Interviewer: What is the target, and where does the binder sit?

Designer: It is a Planococcus protein containing an RNA polymerase sigma-70 region 2 domain. The binder, a nanobody, sits on a mostly helical surface that mixes nonpolar and charged side chains. All structures and binding effects here are computed predictions, not experimental measurements.

Interviewer: Numbering runs sequentially along each chain, without an antibody scheme.

The target is: MTTDGQLLERLKFRDRTALESIYDEYYLLLWKACYRKFNDQAECERVLTEVFRQLWECPQQFSGDRRLVFYLIECTNNTMARLKRETQCQ

The starting nanobody is: QWQLVESGGGLVQAGGSLRLSCTASGFTYGPARMGWYRQTAGNEREWVAFIFRKGKTLYADSVKGRFTISRDNAKNTVYLQMNSLKPEDTAVYYCAAKELLAPDPSWGQGTPVTVSS

Folding the sequences together gives this model.
Amino acid sequence: MTTDGQLLERLKFRDRTALESIYDEYYLLLWKACYRKFNDQAECERVLTEVFRQLWECPQQFSGDRRLVFYLIECTNNTMARLKRETQCQ
Amino acid sequence: QWQLVESGGGLVQAGGSLRLSCTASGFTYGPARMGWYRQTAGNEREWVAFIFRKGKTLYADSVKGRFTISRDNAKNTVYLQMNSLKPEDTAVYYCAAKELLAPDPSWGQGTPVTVSS
């Protein structure tokens, strides 16, 4: 059985298949959360691509006393807020 | 770098069914997500259905209950079963494959679907 903790550890060793497993497990949840707020498929795609890029580049940011899903949701929310500001400044 | 080959489009009467297929090749890590978009004249492509490597699916509200997406990972092929077709389903249907970290999907050439009254 592969747990979120095991997946995060494998990510720290650059195991691409761990990233794919996390994507497969959580993408739908995160996409629904994002789509509920943006109601725009292209914007949600931008947000989630950035969330998974951050997870790949800095997996330690998704570790701590909370479950992985908390950090993924937090990153999704922060990314939505940031990209909303950037769109308004165009 | 991705090559996507679509098939299965055509003309069908309202209430009828079609099955689209799309085979992806040329990728290094395999697509994390495959799916279908559609486009009518004068409009942007709109998402229809996604399927992920492990089989989870997501559908646009306009097609839920009528369309079913499925995937054969060994063949890197995705299928869209379209039932109870309506004239408003008339569009060019595009297969899309997305690498997990790529900024944009790869697109097929499109396969036209026409639903007559």

What does the substitution L101S in CDR3 do?

Designer: It brings a large predicted loss. Binder L101 rests against target L19 and W56, while the serine candidate cannot be placed reliably. A small polar group probably leaves that nonpolar patch uncovered.

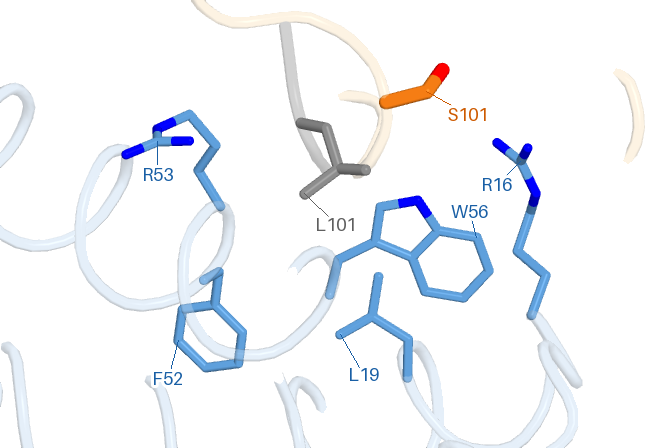
L101S, with the old side chain gray, the new one orange, and target R16, L19, F52, R53 and W56 blue. In every panel, a dashed line is a polar contact in that particular model; the text counts only contacts that most of the models share.

Interviewer: And K54L, in CDR2?

Designer: Predicted binding is about unchanged, so lysine stays. Leucine keeps the contact with target D24, adds a backbone hydrogen bond to it and reaches target S21, without evident benefit.

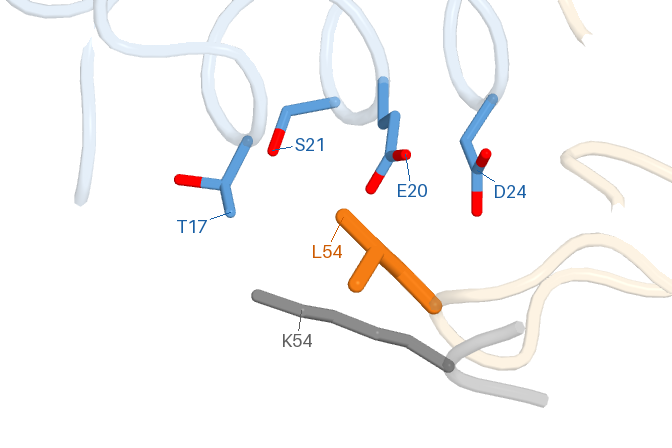
K54L near target T17, E20, S21 and D24, with the old binder laid onto the new pose.

Interviewer: How does L100R in CDR3 fare?

Designer: The predicted loss is large. The leucine nestles among target L19, E20, Y23 and F52, and arginine yields no dependable binding position. Burying a charge there is probably costly, even with E20 nearby.

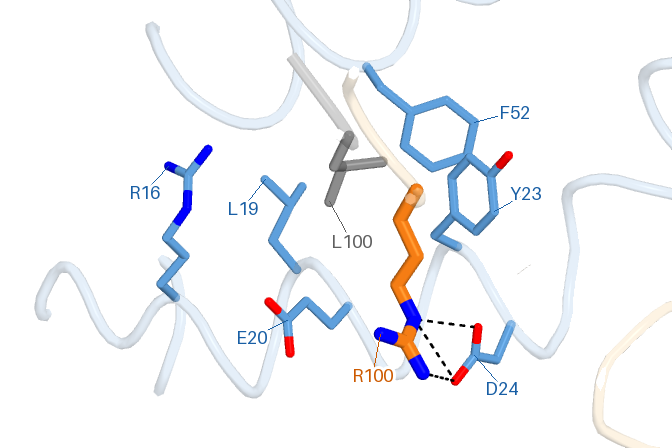
L100R among target R16, L19, E20, Y23, D24 and F52.

Interviewer: What about D104T, in the same loop?

Designer: It is predicted to be neutral and is not kept. Neither side chain touches the target consistently.

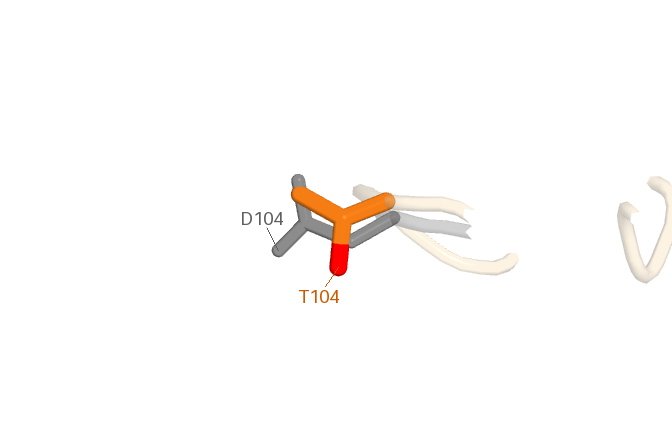
D104T, with no target residue close enough to draw.

Interviewer: What comes of A32N in CDR1?

Designer: The prediction holds level, and alanine stays. Packing against target Y23 gives way to a hydrogen bond with target E20. Links to target Q41 and R16 disappear elsewhere, perhaps offsetting the new bond.

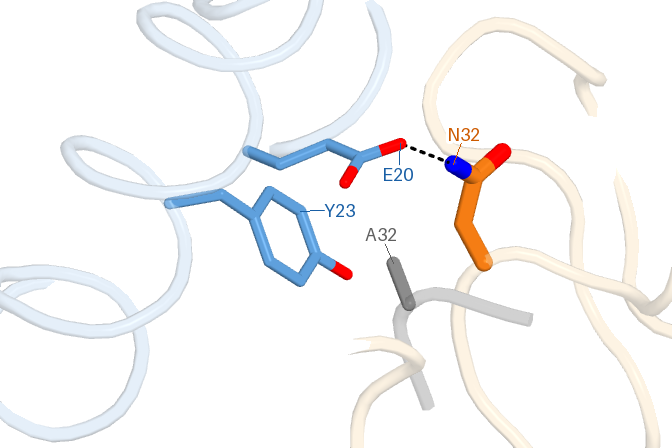
A32N beside target E20 and Y23.

Interviewer: And R33K next door?

Designer: No real change is predicted, so arginine remains. Lysine gives up the hydrogen bond to target Y27 but preserves the salt bridge with target E45, suggesting that the charge matters more.

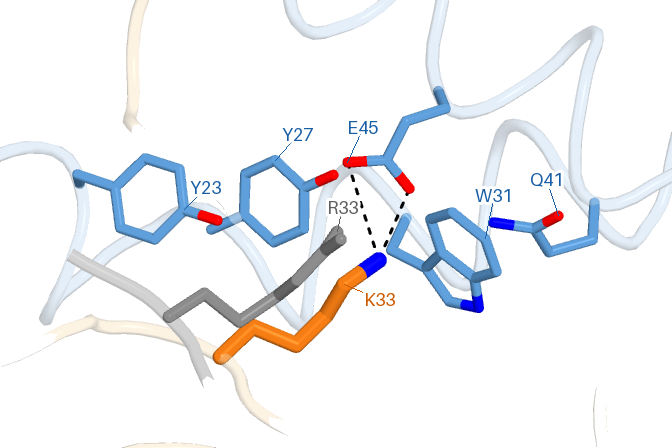
R33K with target Y23, Y27, W31, Q41 and E45.

Interviewer: What does Y29D do in that loop?

Designer: It leaves predicted binding much the same and is set aside. Tyrosine leans on target R16, whereas aspartate finds no steady partner despite its opposite charge. The tyrosine contact seems dispensable.

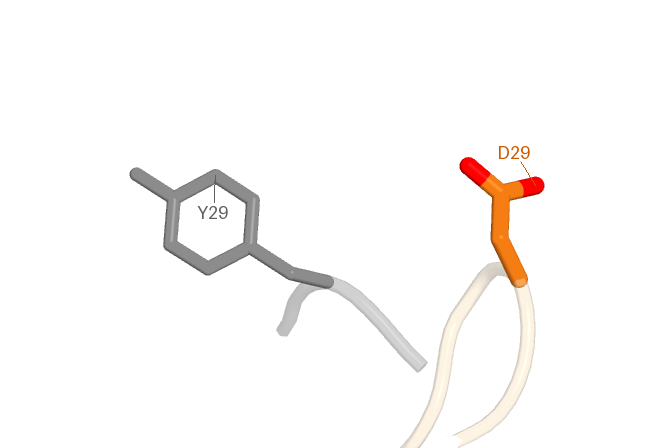
Y29D, with the old binder laid onto the new pose and no target residue in range.

Interviewer: And Y29E?

Designer: Another predicted tie, so tyrosine stays. The longer acid also loses touch with target R16 and forms no salt bridge.

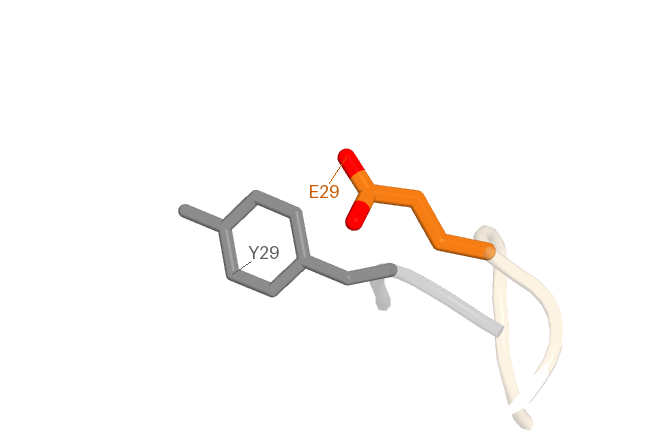
Y29E, with the old binder laid onto the new pose and no target residue in range.

Interviewer: Back in CDR3, what about L100K?

Designer: A large predicted loss follows. Leucine's fit against target L19, Y23 and their neighbours gives way to an uncertain placement. Together with the arginine result, this suggests the patch tolerates positive charge poorly.

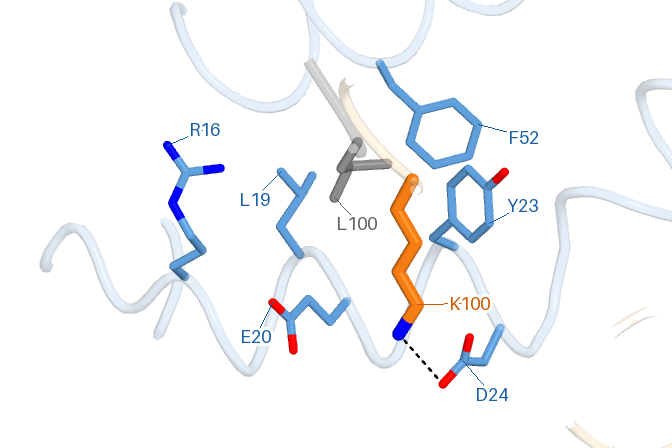
L100K among target R16, L19, E20, Y23, D24 and F52.

Interviewer: How does F52T in the binder's CDR2 fare?

Designer: It gives a large predicted gain and becomes the working design. Phenylalanine lies against target Y23 and Y27, while threonine meets target L28. Binder R33 now packs against target Y23, and framework W47 against target Y35 and Q41, although CDR3 loses contacts with target R16 and F52. Removing the bulky ring may let the surrounding surfaces settle together.

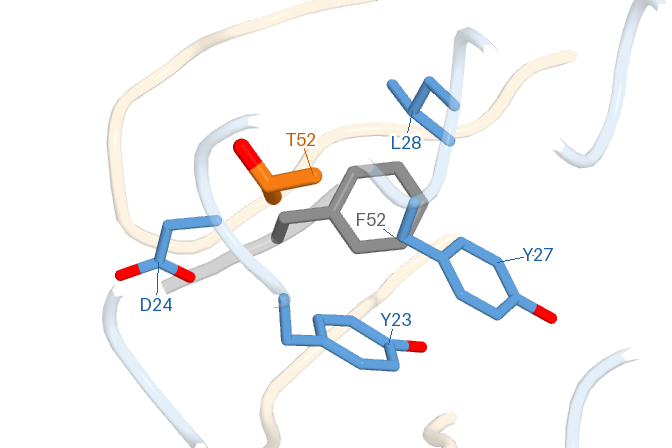
F52T beside target Y23, D24, Y27 and L28.

Interviewer: With that in place, what does F50W in CDR2 do?

Designer: This candidate shows a large predicted loss. Phenylalanine touches target L28 and W31, while tryptophan trades L28 for Y27. Framework Y37 loses target Q41 and E45, and W47 loses target Y35, so the larger ring may unseat the framework.

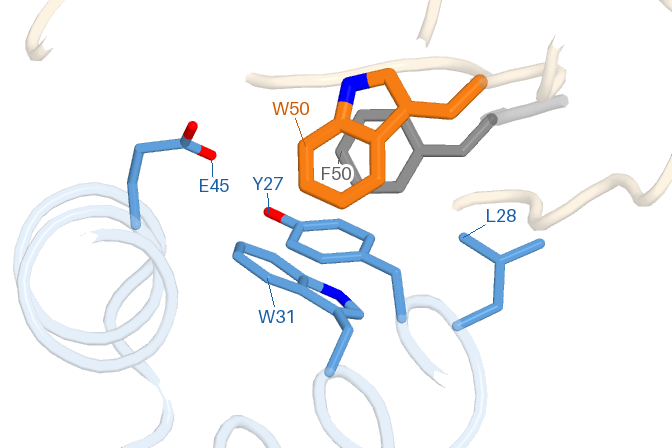
F50W with target Y27, L28, W31 and E45.

Interviewer: And P105R, in CDR3?

Designer: That is a clear predicted gain, and it joins F52T in the working design. Proline only grazes target E45. Arginine packs against it, forms a salt bridge with it and hydrogen bonds to target Q41. Its reach and charge seem to outweigh the loss of two framework hydrogen bonds to those residues.

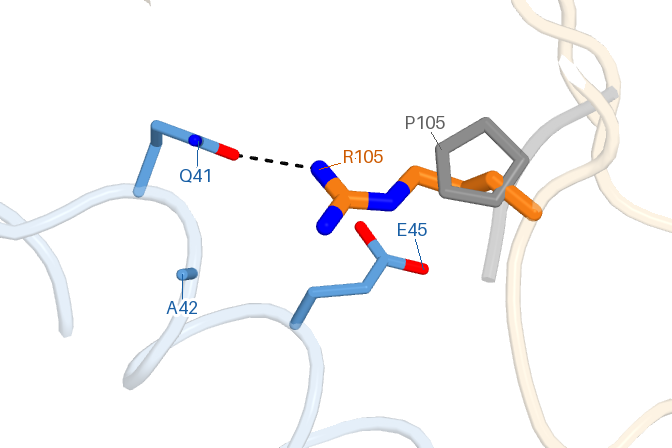
P105R beside target Q41, A42 and E45.

Interviewer: What about D104G, just before it?

Designer: The result is a large predicted loss. Aspartate merely brushes target E45 and glycine has no steady contact, which explains little. Binder R105 does lose its hydrogen bond to target Q41. Since threonine is tolerated in the starting design, glycine's flexibility is a plausible cause.

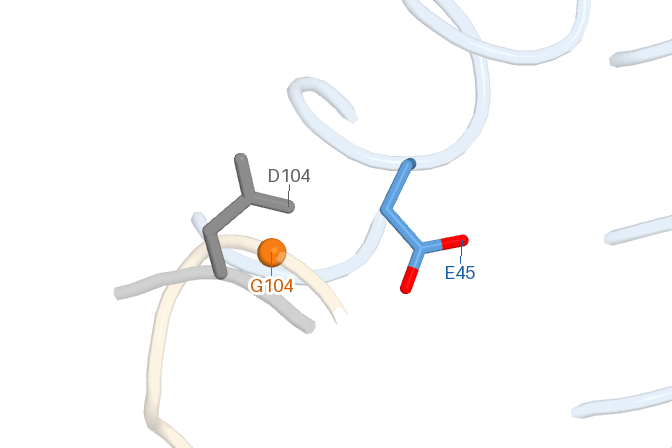
D104G near target E45.

Interviewer: How does L101R compare with the working design?

Designer: It comes out as a large predicted loss. Arginine still touches target L19 and W56, but puts its charge near target R16. Repulsion may contribute, and both this and serine point to a need for a nonpolar side chain.

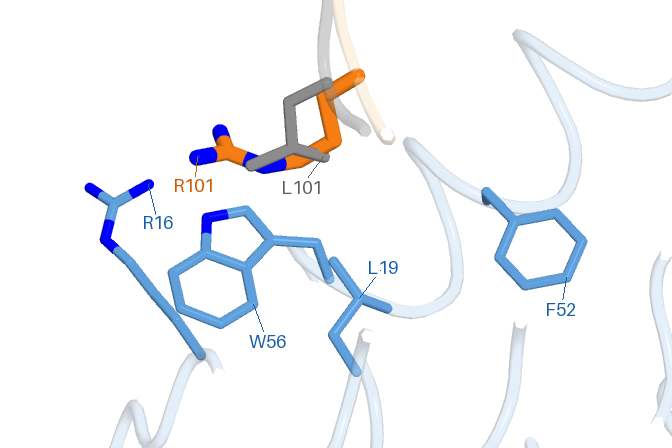
L101R with target R16, L19, F52 and W56.

Interviewer: And K54G, in CDR2?

Designer: The prediction hardly moves, so it is not adopted. A backbone hydrogen bond replaces the packing against target D24. Binder T52 also bonds to D24, while binder R53 loses its salt bridge there. As with leucine, the side chain seems to matter little.

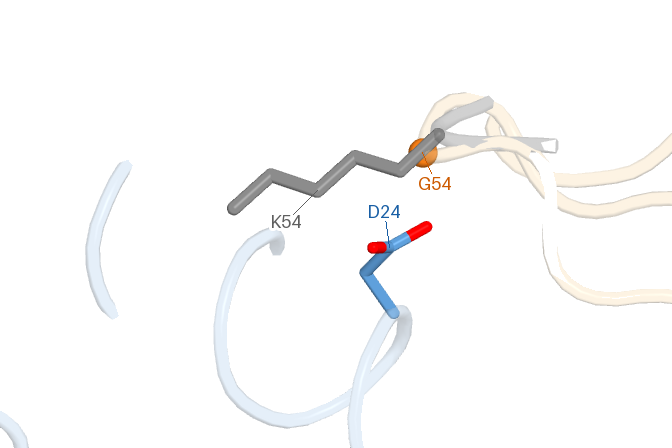
K54G beside target D24.

Interviewer: What comes of A32W in CDR1?

Designer: It produces a large predicted loss. Tryptophan keeps alanine's contact with target Y23 and adds E20, but the binder shifts, and its R33 loses packing against target Y23 and Y27 and the hydrogen bond to Y27. Given the earlier tolerance of asparagine, bulk is the likely problem.

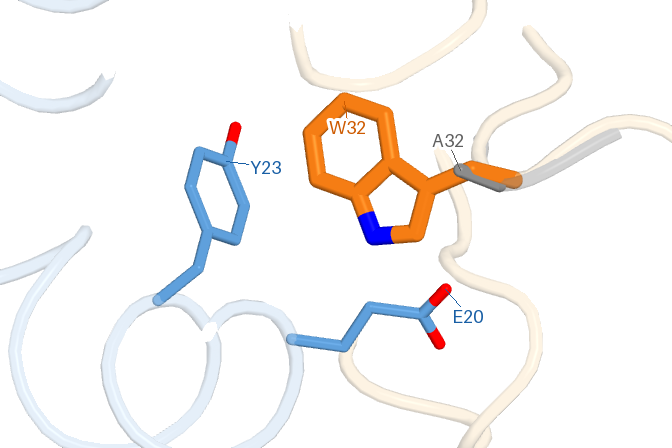
A32W near target E20 and Y23, with the old binder laid onto the new pose.

Interviewer: What does R105S do in CDR3?

Designer: A large loss is predicted. Serine hydrogen bonds to target E45, but lacks arginine's salt bridge, packing and bond to target Q41. That supports a role for length and charge here.

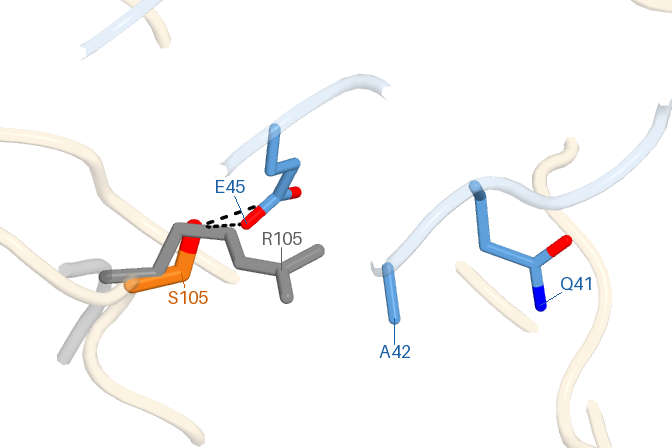
R105S beside target Q41, A42 and E45.

Interviewer: And P103Q, in the same loop?

Designer: Here too the predicted loss is large. Both residues only skim target T49, so direct contacts do not explain it. Binder R33 and R105 lose hydrogen bonds to target Y23 and Q41 respectively, perhaps because proline helps hold the loop's shape.

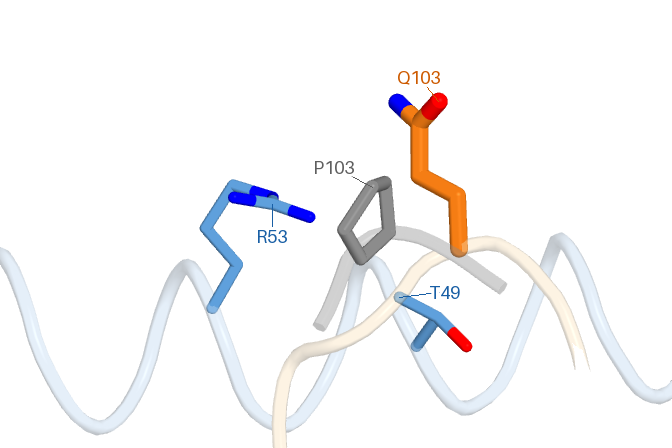
P103Q near target T49 and R53.

Interviewer: How does R33W in CDR1 fare?

Designer: It takes a large predicted loss. Tryptophan retains hydrogen bonds to target Y23 and Y27 and touches E45, but cannot form the salt bridge. Lysine keeps that bridge and is tolerated in the starting design, so charge looks important, though bulk may also count.

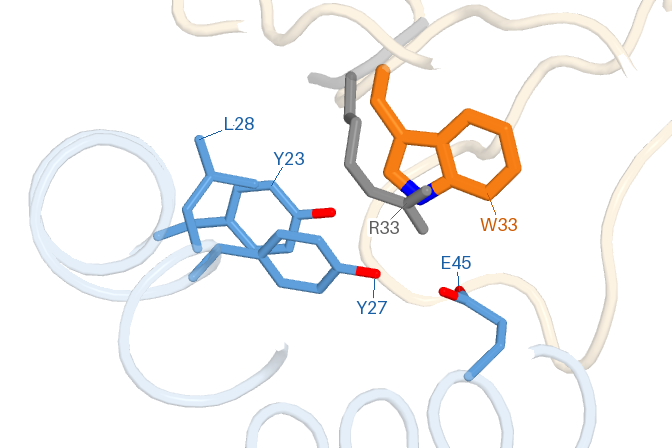
R33W with target Y23, Y27, L28 and E45.

Interviewer: Which design is best overall?

Designer: F52T/P105R, with a large predicted gain over the start and a confidently modelled interface.

Its sequence is: QWQLVESGGGLVQAGGSLRLSCTASGFTYGPARMGWYRQTAGNEREWVAFITRKGKTLYADSVKGRFTISRDNAKNTVYLQMNSLKPEDTAVYYCAAKELLAPDRSWGQGTPVTVSS

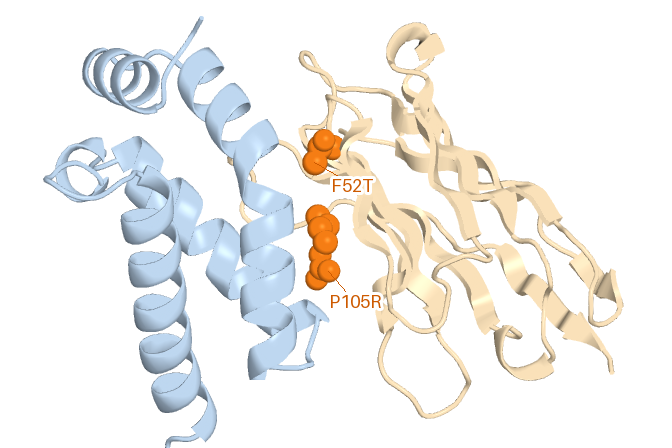
The whole complex, with the target pale blue, the binder pale orange and the F52T/P105R side chains as orange spheres.

Interviewer: So what does this target want from a binder?

Designer: The predictions favor leucines at binder positions 100 and 101, covering target L19, Y23 and W56, and long positive side chains at 33 and 105, pairing with target E45. They favor compact threonine at 52 and phenylalanine at 50, within a group that includes binder W47 and L58 and covers target L28, W31 and Y35. Binder positions 29 and 54 appear tolerant.

They argue against positive charge at 100 or 101, serine at 101 or 105, and tryptophan at 32, 33 or 50. They also favor keeping proline at 103 and avoiding glycine at 104, where loop shape may matter more than direct contact.